# Nanobody substitutions against small ubiquitin-related modifier

The target was small ubiquitin-related modifier from Mesangiospermae.

Target sequence: MSGVTNQEEDKKPTDQSAHINLKVKGQDGNEVFFRIKRSTQLKKLMNAYCDRQSVDLNSIAFLFDGRRLRAEQTPEELEMEDGDEIDAMLHQTGGGGAII

Starting nanobody, numbered sequentially: QVQLVETGGGLVQPGGSLRLSCTASGYAFSDYGMNWVRQAPGKGLEWLSGIDGDGDVEYYVDSVKGRFTISRDNAKNTLYLQMNSLQPDDTAVYFCARPSGRPLPGSGTYYWGQGTQVTVSS

A model of the two together, with the target as the first chain:
């Protein structure tokens, strides 16, 4: 008597071609939740955020993992995962956060 | 003439569901992102959700994330809002709106519908 196998490996397709959820957090603590495909260029997210905030795209820096994002990058290229956060910061002089 | 017409509002009990529709005319619907906004009695406008012209990107405020779903059918020039788990605090007039993108000083071009009333009450 044999042949009972308990395997739990039939993985759902990960959402490589599907959407992931990203949070964009502004400096005022305002948060916007995006649902976007991993293959979609982040310019769509950036444009949507700026349109919602009624601000110019050039006035906002988007940061992920401490690095500035570029509009042509994708979540897949950056290896973003579901629930990842992007910081949206008002454009400042190129010294980083604290300005003397 | 840009026209936006919201329908599907009504009276519903707490925990209920409604689906709002917004029919657009007078412009190339798929060229513009669309949004849902509401105004509760005696309150200001509250932005809820948006969707880009292709439907590739959806976005939501925290208070409706997971309960409301925005969608669009570009072949029918129609925007939708599926509202689930409605609560009394969701009582408001709901508007669809076409964003003007980056409004310049004085441009102020939001197009709004007349709104549809949603009332959540036992």
């Amino acid at each position: 008597m044999s042949g009972v196998t308990n395997q739990e490996e039939d993985k759902k397709p990960t959402d490589q071609s599907a959407h992931i959820n990203l949070k964009v957090k502004g400096q005022d603590g305002n948060e916007v939740f995006f649902r976007i495909k991993r293959s979609t260029q982040l310019k769509k997210l950036m444009n949507a955020y700026c349109d919602r905030q009624s601000v110019d795209l050039n006035s906002i820096a988007f940061l992920f993992d401490g690095r500035r994002l570029r509009a042509e990058q994708t979540p897949e290229e950056l290896e973003m995962e579901d629930g990842d956060e992007i910081d949206a910061m008002l454009h400042q002089t190129g010294g980083g956060g604290a300005i003397i | 003439q840009v026209q936006l017409v919201e329908t599907g509002g009504g009276l519903v009990q707490p925990g209920g569901s409604l689906r709002l529709s917004c029919t657009a005319s007078g412009y190339a619907f798929s060229d513009y992102g669309m949004n849902w906004v509401r105004q509760a009695p005696g309150k200001g406008l509250e932005w809820l959700s948006g969707i880009d012209g292709d439907g590739d990107v959806e976005y939501y405020v925290d208070s409706v994330k997971g309960r409301f779903t925005i969608s669009r059918d570009n072949a029918k020039n129609t925007l939708y809002l599926q509202m689930n788990s409605l609560q009394p605090d969701d009582t408001a007039v709901y508007f669809c709106a076409r964003p003007s993108g980056r409004p310049l000083p004085g441009s102020g071009t939001y197009y709004w519908g007349q709104g549809t009333q949603v009332t959540v009450s036992s």

Every structure and effect on binding described here was computed, not measured in an experiment.

## D56→K and V57→Y

In the binder's CDR2, D56 formed a salt bridge with target K44, and V57 rested against target F34, I36 and K44. Substituting both was predicted to weaken binding greatly. The candidate could not be placed reliably, perhaps because lysine repelled K44 or tyrosine crowded the site.

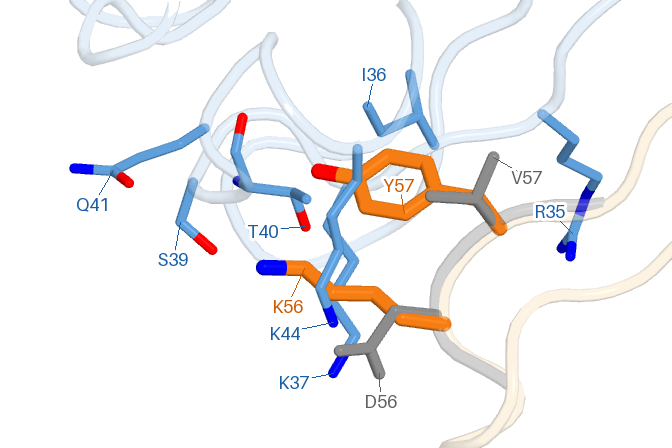
D56→K and V57→Y laid onto the earlier pose near target I36 and K44, with old side chains gray, new ones orange and target residues blue. In every panel, a dashed line is a polar contact in that particular model; the text follows the consensus of the predictions, so the two can differ.

## E58→K and G101→Y

Binder E58 held target R35 through a salt bridge and a backbone hydrogen bond, while G101 in CDR3 grazed target D51. The pair was predicted to be damaging. K58 kept only the backbone bond, and Y101 found no lasting partner. Placing a positive charge beside arginine probably contributed.

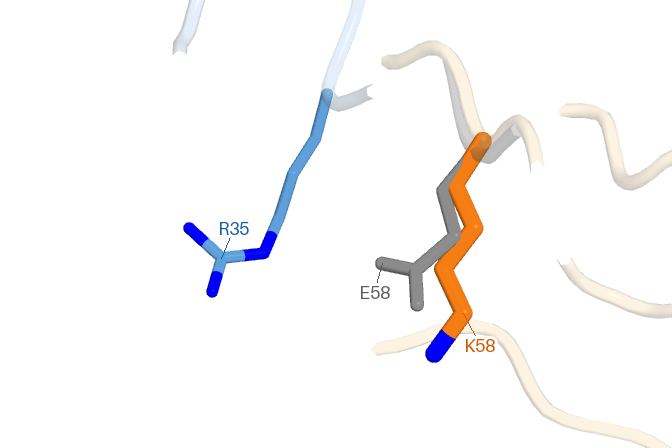
E58→K beside target R35.

## D52→T and E58→H

These CDR2 substitutions replaced acids that paired with target K44 and R35, respectively. Binding was predicted to weaken. H58 kept the backbone bond and lay against R35, but T52 made no stable contact, suggesting too little compensation for the lost salt bridges.

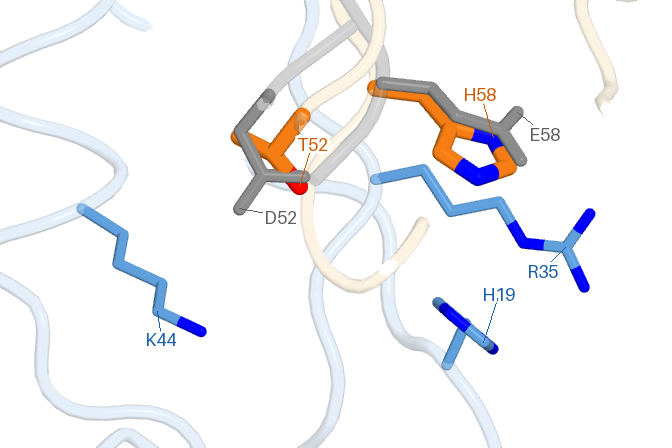
D52→T and E58→H near target R35 and K44.

## Y59→R

Y59 in the binder's CDR2 nestled among target V32, F34, A48 and R52. Arginine here was predicted to be severely damaging. No dependable binding arrangement emerged, plausibly because this largely nonpolar patch, edged by R52, suited a ring better than a positive charge.

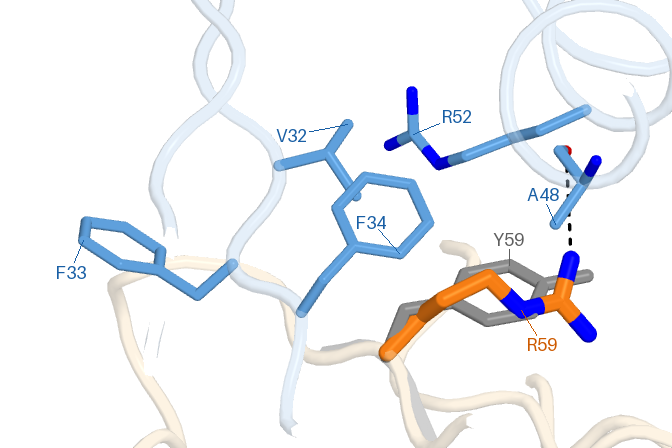
Y59→R among target V32, F34, A48 and R52.

## D56→Q and E58→F

Binder D56 and E58 formed salt bridges with target K44 and R35, respectively. Their replacement was predicted to weaken binding sharply. The complex was left uncertain, possibly because neither neutral side chain could complement the target's positive charges.

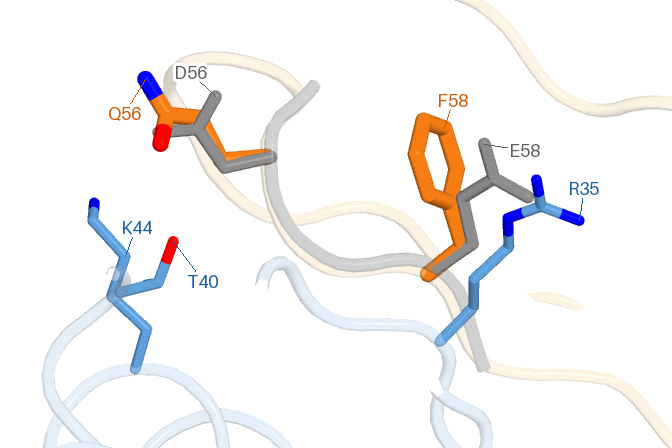
D56→Q and E58→F near target R35, T40 and K44.

## G101→A

Binder G101 only brushed target D51. Alanine was predicted to be tolerated, but was not kept. It made no persistent contact, so the added methyl group probably lay outside the working interface.

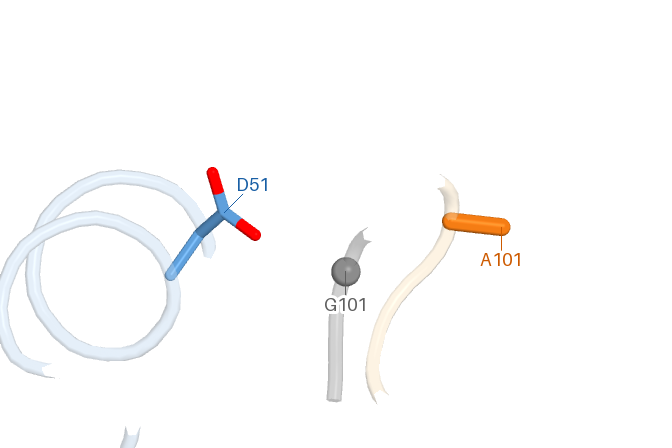
G101→A near target D51.

## Y59→K

Lysine replaced the binder ring that touched target V32, F34, A48 and R52. This was predicted to be highly damaging. As with arginine, the binder's position was unresolved, consistent with a cost for burying charge where an aromatic ring had fitted.

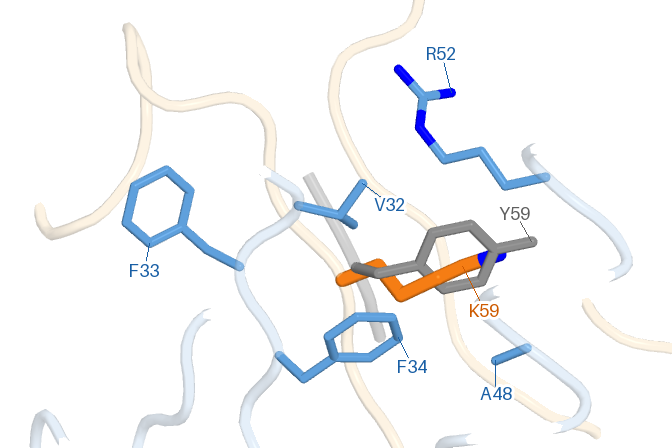
Y59→K among target V32, F34, A48 and R52.

## E58→L and G101→N

This candidate altered binder E58, the partner of target R35, and G101, on the fringe of target D51. It was predicted to weaken binding. L58 retained only the backbone bond, and N101 made no stable contact. Binder D56 gained a salt bridge with target K37, apparently too little to offset losing the R35 bridge and binder W47's contact with target R52.

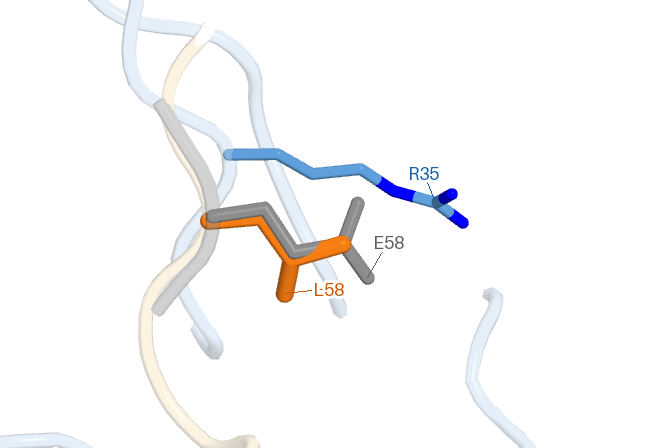
E58→L beside target R35.

## V57→E and R102→L

Binder V57 sat against target F34, I36 and K44, whereas R102 in CDR3 had no regular partner. Together the substitutions were predicted to be very damaging. No trustworthy complex resulted. A carboxylate against nonpolar F34 and I36 was a likely cause, although neither change was tested alone.

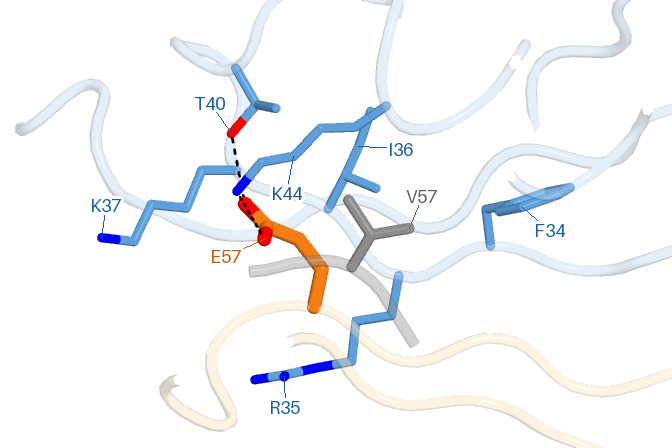
V57→E near target F34, I36 and K44.

## D52→W and E58→V

Hydrophobic residues replaced the binder acids paired with target K44 and R35. The combination was predicted to be damaging. W52 leaned on target K44 and A48, V58 kept just its backbone bond, and binder Y59 lost touch with A48. The new packing may not have repaid the missing salt bridges.

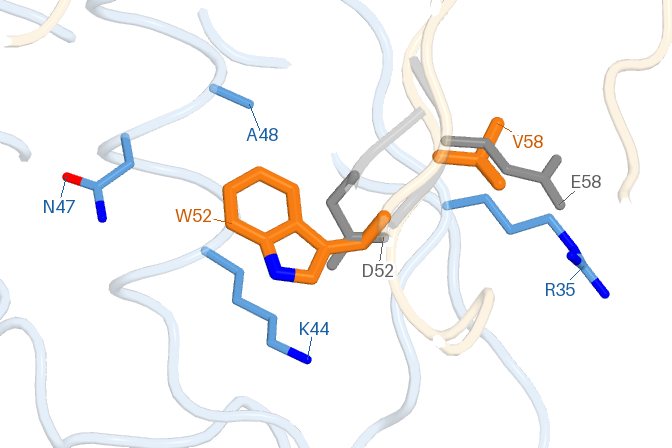
D52→W and E58→V near target R35, K44 and A48.

## E58→D and L104→G

Binder E58 engaged target R35 through both backbone and charge, while L104 in CDR3 had no lasting contact. This candidate was predicted to strengthen binding and became the best design so far. D58 preserved both interactions and also pressed against R35, although binder D62 now lay near the like-charged target E31. The shorter acid may have fitted more snugly, but this pair alone could not assign credit.

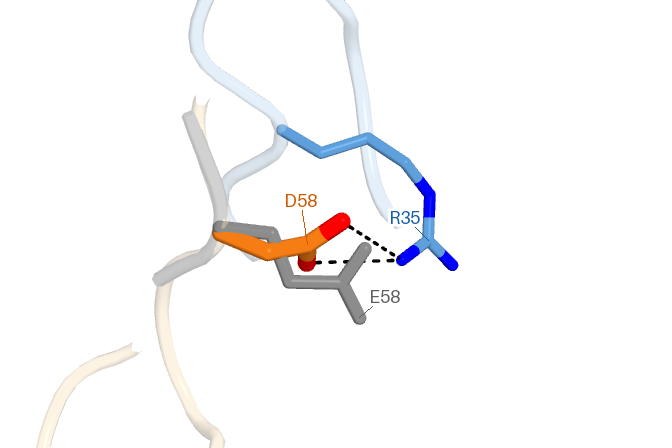
E58→D beside target R35.

## A28→S and D58→E

In the new best design, A28 in CDR1 had no stable contact, and D58 gripped target R35. Substituting both was predicted to weaken binding. S28 remained unengaged and E58 made the same kinds of contact as D58, so these contacts did not explain the result.

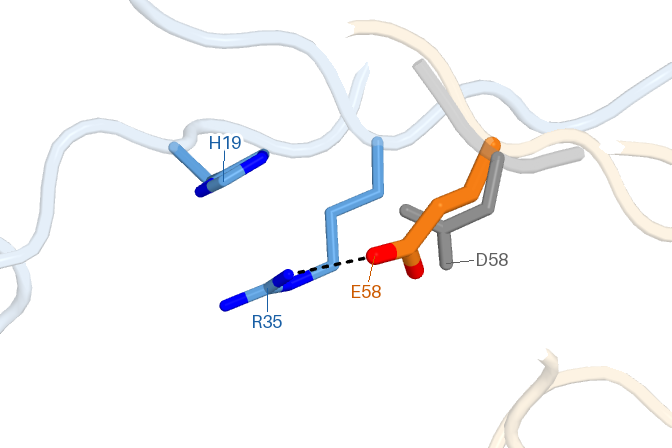
D58→E near target H19 and R35.

## D52→W

Binder D52, salt-bridged to target K44, was now replaced alone, with D58 and G104 in place. Tryptophan was predicted to be advantageous and joined the best design so far. W52 lay against target K44 and N47 and hydrogen-bonded to the K44 backbone, while binder D56 gained a hydrogen bond to target T40. The indole, offering a broad surface and a hydrogen-bond donor, evidently more than replaced the charge pair.

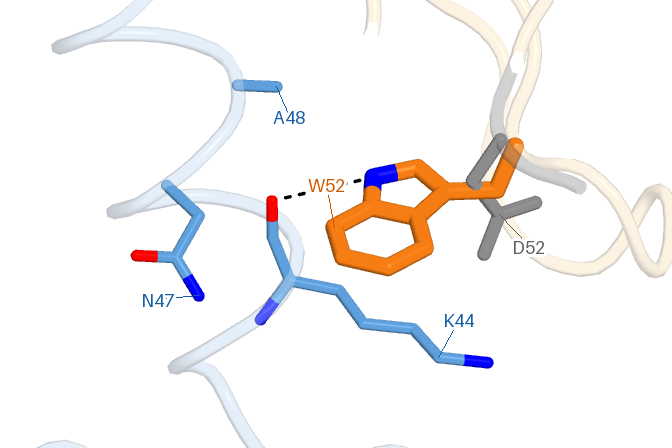
D52→W near target K44, N47 and A48.

## D58→E

With W52 present, this substitution lengthened the binder acid that held target R35. It was predicted to weaken binding greatly. The R35 contacts survived, but the hydrogen bonds from binder W52 to target K44 and binder D56 to target T40 disappeared. The extra methylene may have shifted the surrounding loop.

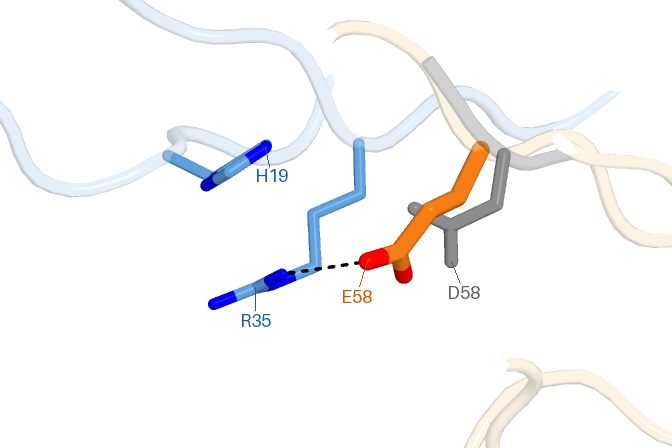
D58→E with target H19 and R35.

## D58→Y

Tyrosine replaced the binder aspartate paired with target R35, a change predicted to be strongly damaging. Y58 maintained the backbone bond and packing but had no salt bridge. Binder W52 also lost its hydrogen bond, and Y59 its contact with target A48. Bulk seemed a poor substitute for a compact negative charge.

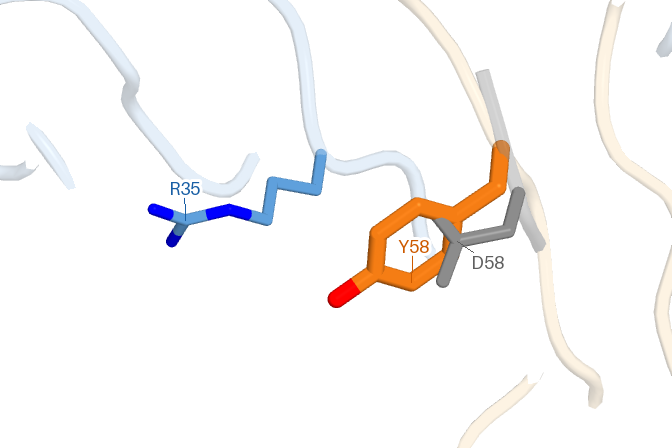
D58→Y beside target R35.

## P105→S

P105 in the binder's CDR3 had no consistent target contact. Serine was predicted to be tolerated and was not carried forward. It formed a backbone hydrogen bond with target D51 as binder W52 lost its bond to target K44, so gain and loss may have cancelled.

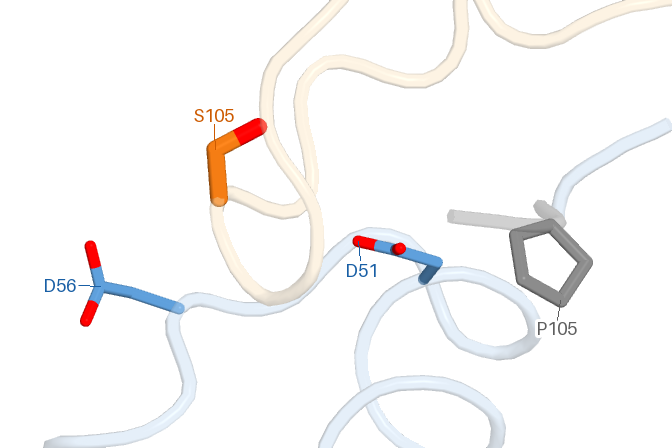
P105→S near target D51 and D56, with the old binder laid onto the new pose.

## D56→E

Binder D56 now formed salt bridges with target K37 and K44 and a hydrogen bond with T40. Glutamate was predicted to weaken binding severely. E56 kept the K44 and T40 interactions and added a backbone hydrogen bond with target H19, but the K37 bridge and binder W52's hydrogen bond were lost. Aspartate's length probably suited the space between the lysines better.

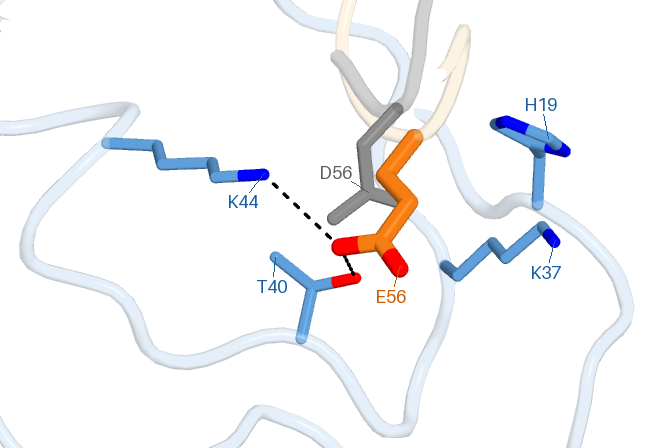
D56→E among target H19, K37, T40 and K44.

## S107→R

Binder S107, in CDR3, lacked a stable target partner. Arginine was predicted to leave binding about unchanged and was not retained. It reached target S54, a peripheral contact that seemingly added little.

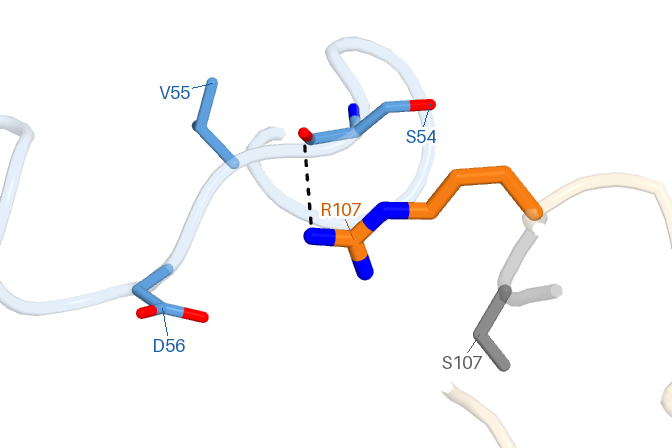
S107→R near target S54, V55 and D56, with the old binder laid onto the new pose.

## The design with D52→W, E58→D and L104→G

The best design overall carried these substitutions and was predicted to bind far more strongly than the start, with a confidently modelled interface.

Final sequence: QVQLVETGGGLVQPGGSLRLSCTASGYAFSDYGMNWVRQAPGKGLEWLSGIWGDGDVDYYVDSVKGRFTISRDNAKNTLYLQMNSLQPDDTAVYFCARPSGRPGPGSGTYYWGQGTQVTVSS

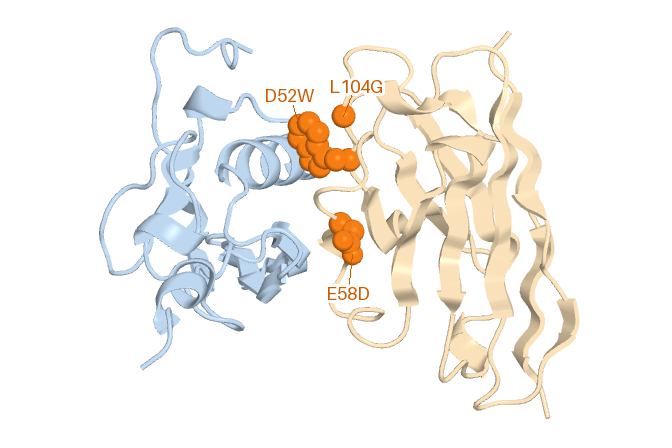
The final complex, with the target pale blue, the binder pale orange and side chains that differ from the start as orange spheres.

## What this target wants from a binder

The predictions favored an interface centred on CDR2, with the backbones of binder residues 58 and 60 bonded to target R35 and F33. Short acids suited the target's basic residues: aspartate at binder 56 for K37, T40 and K44, and aspartate at 58 for R35. Aromatic rings supplied packing, with tryptophan at 52 against target K44 and N47, and tyrosine at 59 among V32, F34, A48 and R52. A small nonpolar residue appeared to suit binder position 57, though it was only changed alongside other positions.

The predictions disfavored positive charge at binder 59, lengthening either aspartate, and every candidate that removed the acid at 56 or 58. Single CDR3 substitutions at 101, 105 and 107 made little difference, and the separate contribution of L104→G remained unknown.